Q: The target is a universal stress protein from Cyanophyceae.

Target sequence: MPFSKLMIAVEKPPLALKVAETGFALANALNAEVVLVHVNPSALLYAPDSGMSAAQLNAKMTLEAEKLLQQLVTLYADAVTSTSFVLEGRAEKEILAMMQTLKPDVLVMGTHSRKPWQKLLLGSVSEGIIRHSTCPVMVIRDTED

Starting minibinder sequence: MKKISEKEKKKLLDRVKEIFSSRGKREIRLAEIEISKENGKLRMRAEVQKGPGTDIKKLLEIYEEIQSELKKAGGTQLTMRVSSKKKKR

Folding the sequences together gives this model.
Amino acid sequence: MPFSKLMIAVEKPPLALKVAETGFALANALNAEVVLVHVNPSALLYAPDSGMSAAQLNAKMTLEAEKLLQQLVTLYADAVTSTSFVLEGRAEKEILAMMQTLKPDVLVMGTHSRKPWQKLLLGSVSEGIIRHSTCPVMVIRDTED
Amino acid sequence: MKKISEKEKKKLLDRVKEIFSSRGKREIRLAEIEISKENGKLRMRAEVQKGPGTDIKKLLEIYEEIQSELKKAGGTQLTMRVSSKKKKR
């Protein structure tokens, strides 16, 4: 069956909501299954945001990511079979590694967070994923319009 | 059968633990698993530890088998939280 498996990669609200809404709407229209993924950076990279130990920060980041994915599934995945993953690592590396095994028919993703004056530019992580993707990529822009 | 009994819940949990044991061996471990019911729908949440250098292919094979078992029990939503095993060497 063509277009039976979609991968949706989300980062942070508010764009994550738009990405998931679009991706689940597409999956529903195609009667496709969804793999929803979020990649947290290594907690060691965020230790400078002091006031917490690295373990406490990692636990907080993991809990927040899990809550985000659960929210997105509750809001948008009602009629869609889905599996959600919270991974640790570099987003480009982890997403491409999953893609090579899952072989989704489409990847739905957003542009990465940028300063307001750079909203129309494609982030380096998004560019790397598009450049090395083995399937079509749908990119959801962060627009205010 | 829309409502899962404590016995049926235990059966599902035991089956998922067996899948991790047989497929994951020393590379992938199930650290925590929870089955819950929200709005009449079964939802499964698993915390999984993956060894350094372990191919994500093994994890993805495990997820497919677990999702199949969840569907047989009437659920459609699986969440996997994947972390690395500690690197002690």

All structures and outcomes here are computed by a model, and none has been tested experimentally.

Q: What does R45K + L78D do to the binder?

A: It is strongly disfavored by the calculation, and no reliable bound structure emerges. In the parent, the best design so far, R45 forms a salt bridge with target E66, while L78 rests against target T83 and pairs its backbone with target S82 and S84. Lysine keeps the charge at 45, but aspartate replaces a greasy side chain with a charged one that favors strand structure poorly. L78D is the likelier cause, though the two are not separated.

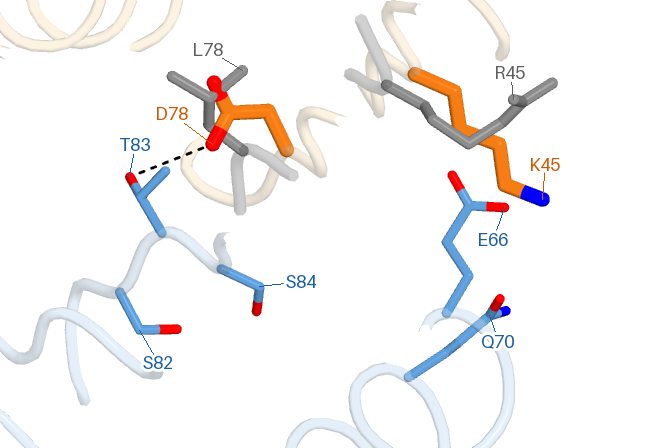
L78D and R45K near target E66, S82, T83 and S84, with old side chains in gray, new ones in orange and target residues in blue. In every panel, a dashed line is a polar contact in that particular model; the text counts only contacts that most of the models share.

Q: How does Q77K + V82L fare?

A: Predicted binding is much weaker, and the model cannot place the binder with confidence. The parent's Q77 lies against target V73. Its V82 pairs backbones with target V86 and touches target L87. Leucine is bulkier than valine and less inclined to form strands, which might disturb that pairing, but either substitution could be responsible.

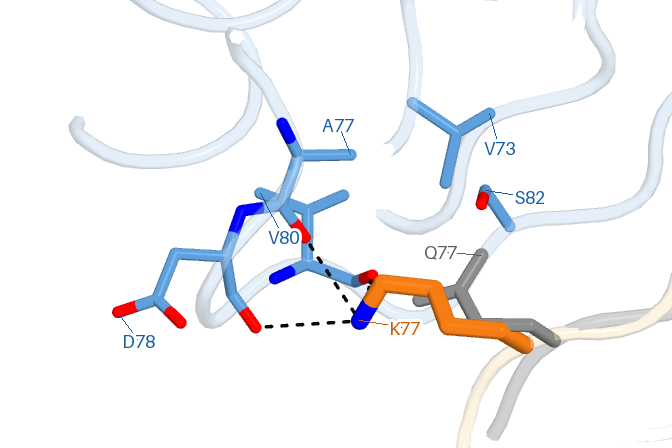
Q77K with target V73, A77, D78, V80 and S82.

Q: What about R43Y + Q77E?

A: This candidate is far inferior by the score, again without a dependable pose. Binder R43 donates a hydrogen bond to target T74, which a stiffer tyrosine may be unable to reproduce. Glutamate at 77 could also bring negative charge near target D78. Both explanations are guesses, and the starting design remains the parent.

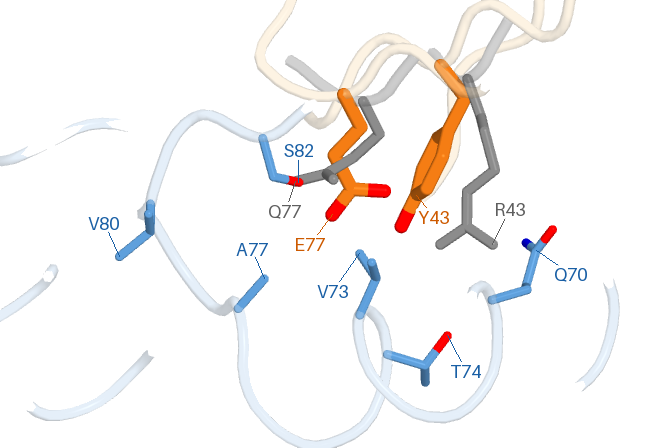
Q77E and R43Y with target Q70, V73, T74, A77, V80 and S82.

Q: And Y63E + M80F?

A: Predicted binding is much stronger, and this becomes the parent. Binder Y63 lies against target T83, F85 and L102; glutamate gives up L102, keeps the other contacts and adds a hydrogen bond to T83. At binder position 80, phenylalanine preserves the backbone pairing with target S84 and V86 and covers T83 as well as F85. The salt bridge from binder E64 to target K5 is lost. The new ring may fill space that the tyrosine vacates, but neither substitution can be credited alone.

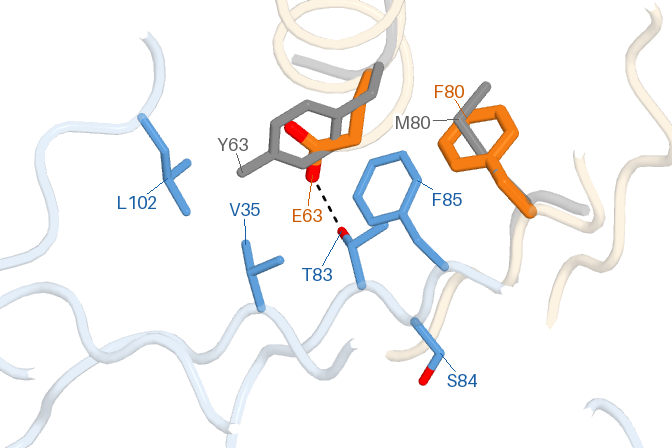
M80F and Y63E with target V35, T83, S84, F85 and L102.

Q: What happens with R45Y + L59W?

A: The pair is expected to hurt badly, and no trustworthy complex is predicted. Tyrosine cannot replace the salt bridge from binder R45 to target E66. Binder L59 sits against target F85, where tryptophan may be too large. Lost charge, crowding or both could explain the drop.

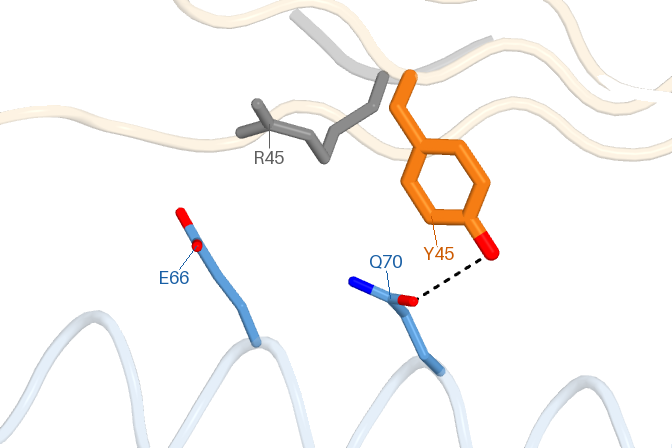
R45Y with target E66 and Q70.

Q: What does T79L do on its own?

A: It is favored by the calculation and is carried into the parent. Threonine at this binder strand position touches only target S84. Leucine keeps that contact and reaches E66 and Q70 on the target's neighboring helix. Those residues are polar, but their side chains have hydrocarbon stems, so the gain plausibly comes from extra nonpolar packing between strand and helix.

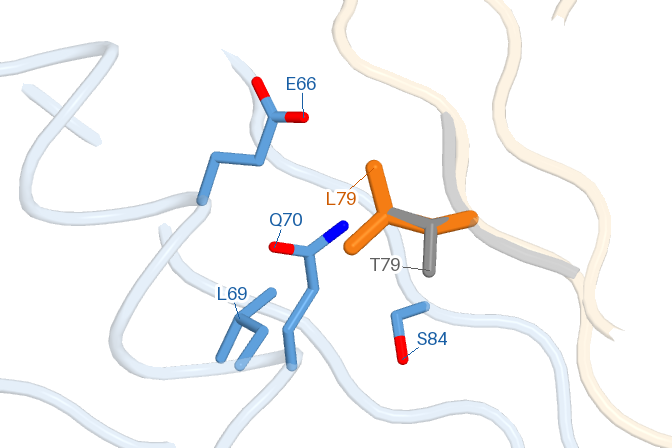
T79L with target E66, L69, Q70 and S84.

Q: How does I33V + R89N compare?

A: It is level with the parent by the score and is not kept. Binder position 33 is in the first strand and 89 is at the end of the chain. Neither makes lasting contact with the target before or after.

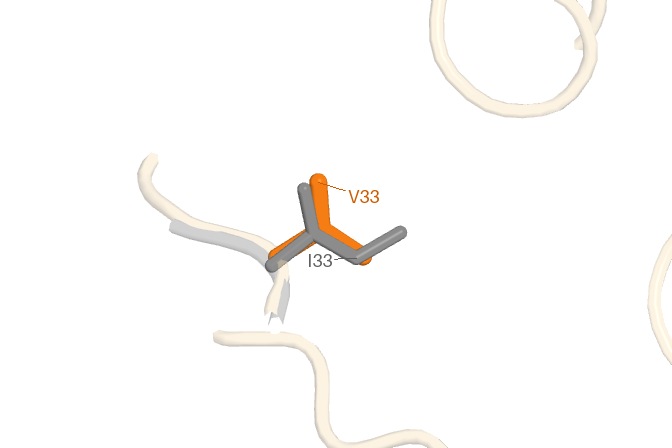
I33V, with no target residue near enough to show.

Q: And the charge reversal K11E?

A: Predicted binding is essentially unchanged, so the parent stays. Position 11, in the binder's first helix, has no persistent target contact with either charge.

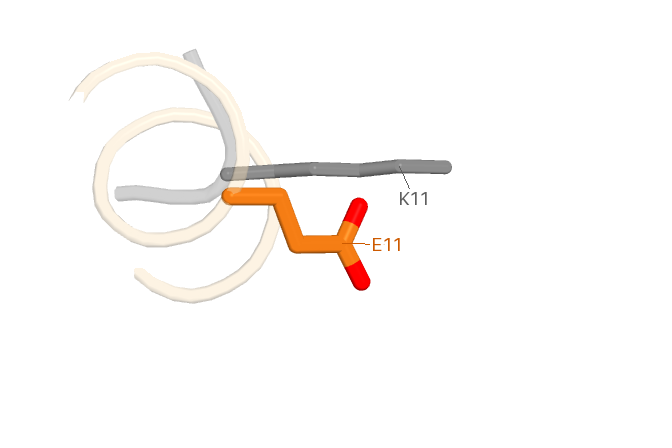
K11E, with no target residue in range.

Q: What is the effect of Q77R?

A: The calculation is indifferent, and it is not adopted. Arginine, like glutamine, lies against target V73, while the hydrogen bond shifts from the backbone of target A77 to that of D78. This looks like an even trade. It also suggests that positive charge alone does not explain the Q77K + V82L result, although that candidate has a different parent.

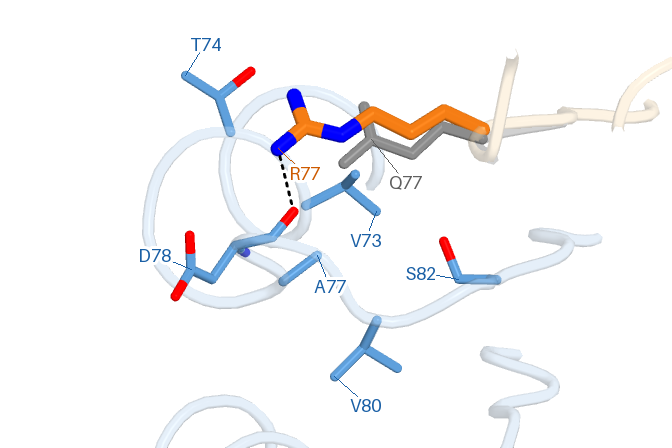
Q77R with target V73, T74, A77, D78, V80 and S82.

Q: What about Q67R + Q77R?

A: Together they are expected neither to help nor to hurt, and the parent stands. Q67, in the binder's second helix, touches target T81 and hydrogen bonds to target T83 and the S82 backbone. Arginine exchanges these for a salt bridge with target E33, at the price of approaching the positive target K5. R77 behaves as before. Hydrogen bonds from binder K41 to the target D78 backbone and binder R43 to target T74 also disappear, as does binder K71's contact with T81, with no evident net cost.

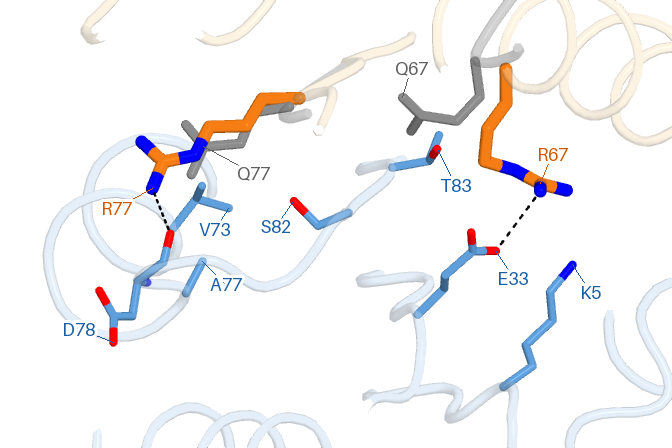
Q77R and Q67R with target K5, E33, V73, A77, D78, S82 and T83.

Q: How does R45W + L60D do?

A: It is heavily disfavored by the calculation, which finds no convincing docked arrangement. Binder L60 nestles against target F85, M98 and T101, a largely nonpolar patch where burying aspartate should be costly. Tryptophan also removes the charge facing target E66. Every candidate replacing R45 so far fares badly, but each carries another interface substitution, so the arginine's own importance is uncertain.

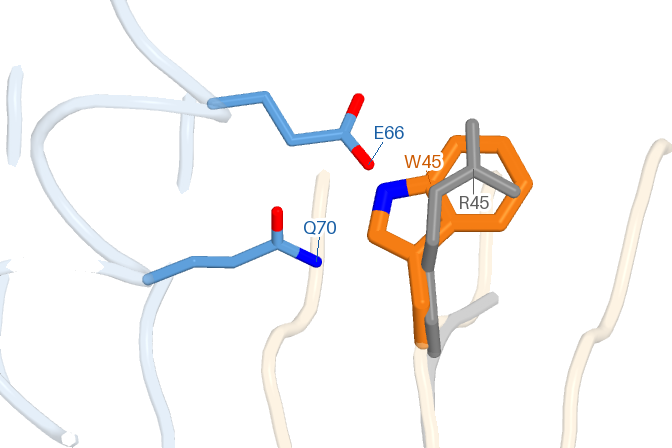
R45W laid onto the parent's pose, with target E66 and Q70.

Q: What does Q67R do alone?

A: Predicted binding stays about the same, and it is not retained. Arginine again swaps the hydrogen bonds to target S82 and T83 for a salt bridge with target E33 close to K5. Binder K71 and T76 lose touch with target T81. The new attraction may roughly offset the repulsion and lost contacts.

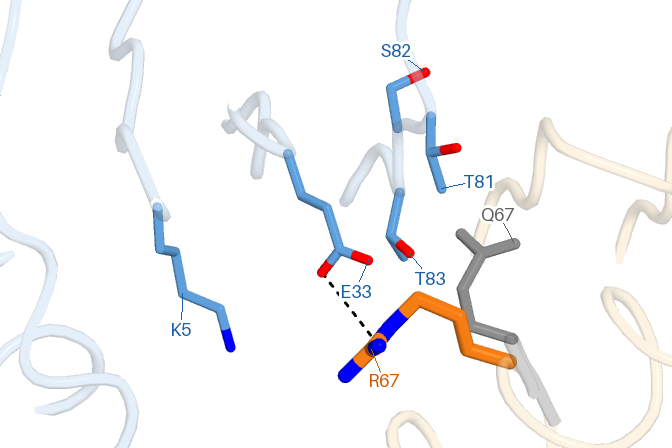
Q67R with target K5, E33, T81, S82 and T83.

Q: And I33V alone?

A: It ties with the parent by the score and is left behind. Neither side chain engages the target steadily, so trimming a methyl group here appears unimportant.

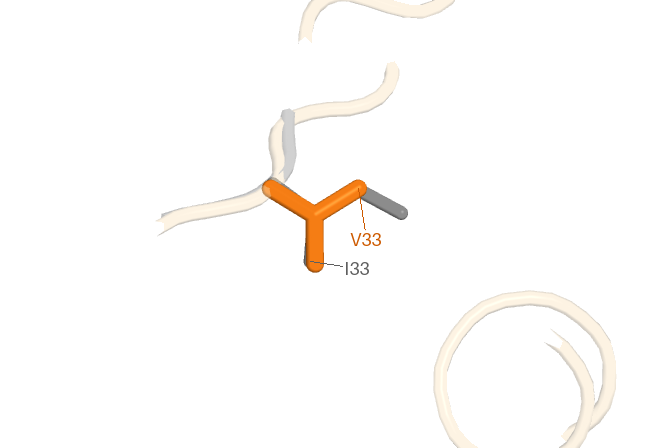
I33V, with no target residue close enough to draw.

Q: What comes of K2R + Q77R?

A: The calculation shows no real preference, so the parent is unchanged. Binder position 2 has no stable target contact as either residue. R77 again touches target V73 and bonds to the D78 backbone. The hydrogen bond from binder R43 to target T74 drops out once more, suggesting that it is dispensable in this setting.

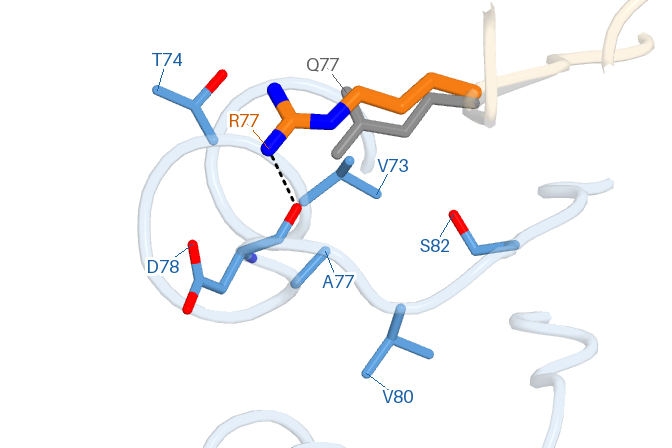
Q77R with target V73, T74, A77, D78, V80 and S82.

Q: How does E38K fare?

A: It is expected to make little difference and is not taken up. Binder E38 hydrogen bonds to target Q70 in the starting design, but in the current parent it only grazes target T74. Lysine does the same, so charge seems to matter little here.

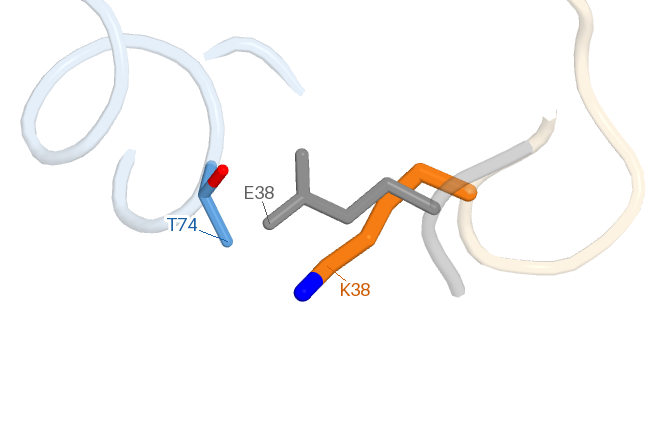
E38K with target T74.

Q: What about E63Y + T76P?

A: This candidate is markedly inferior by the score. Restoring tyrosine at binder position 63 keeps the packing on target T83 and F85 but loses the hydrogen bond to T83. Binder T76, in the loop before the pairing strand, touches target T81 and forms a backbone hydrogen bond with target S82; proline does neither. Binder L59 also loses target F85, and Q67 loses T81 and the S82 backbone. Proline's rigid ring may distort the loop, and tyrosine may compete for space with binder F80, but their effects cannot be separated.

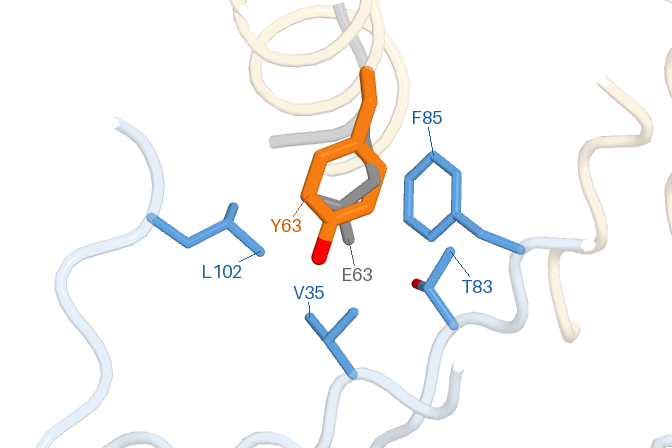
E63Y with target V35, T83, F85 and L102.

Q: And L79E?

A: Predicted binding is far weaker. Binder L79 packs against target E66, Q70 and S84. Glutamate keeps contact with Q70 and hydrogen bonds to it, but loses the other packing and puts negative charge beside E66. Binder T76 also slips from target T81. Repulsion and poorer packing probably outweigh the new bond, consistent with the order here: leucine, then threonine, then glutamate.

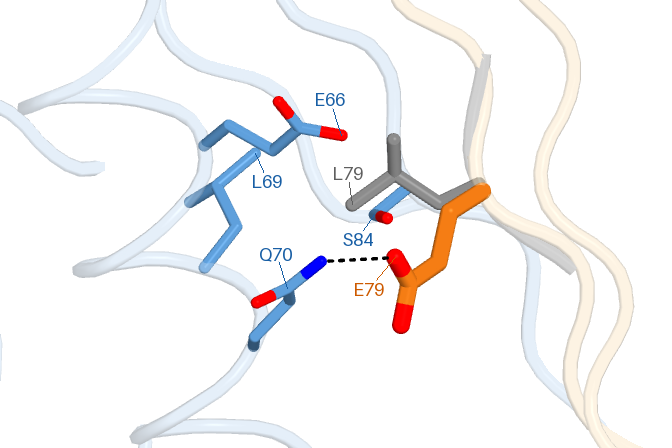
L79E with target E66, L69, Q70 and S84.

Q: Which design is best overall?

A: The one carrying Y63E + T79L + M80F. It is far superior to the start by the score, and its interface is predicted with confidence.

Final sequence: MKKISEKEKKKLLDRVKEIFSSRGKREIRLAEIEISKENGKLRMRAEVQKGPGTDIKKLLEIEEEIQSELKKAGGTQLLFRVSSKKKKR

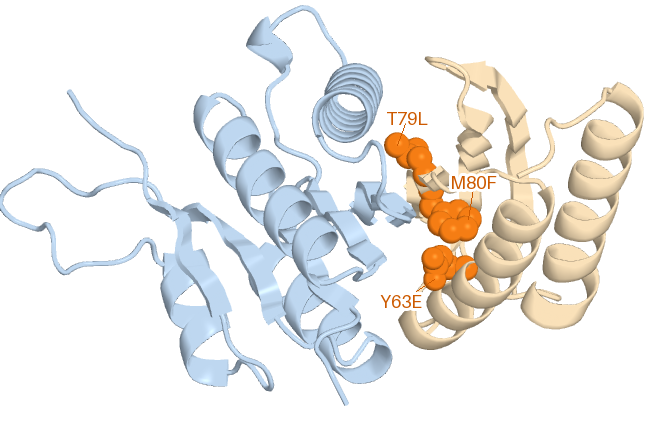
The final complex, with the target in pale blue, the binder in pale orange and side chains that differ from the start as orange spheres.

Q: What does this target want from a binder?

A: The predictions favor a strand that extends the target's sheet, with binder T76, L78, F80 and V82 pairing along target S82, S84 and V86. Beside it, a helix lays nonpolar I56, L59 and L60 over the patch formed by target F85, A97, M98 and T101. Aromatic F80 and hydrogen-bonding E63 are favored as a pair around target T83 and F85.

The clearest single preference is at binder position 79, where nonpolar leucine reaches the target's helix and glutamate is strongly disfavored. Target E66 is otherwise met by positive side chains, binder R45 and R81. Binder positions 67 and 77 accept glutamine or arginine, and the substitutions at 2, 11, 33, 38 and 89 change little.

The predictions argue against negative charge beside target E66. Less certainly, since these changes come only in pairs, they argue against aspartate at binder 60 or 78, proline at 76, glutamate at 77, tyrosine at 43, larger side chains at 59 or 82, and replacing R45.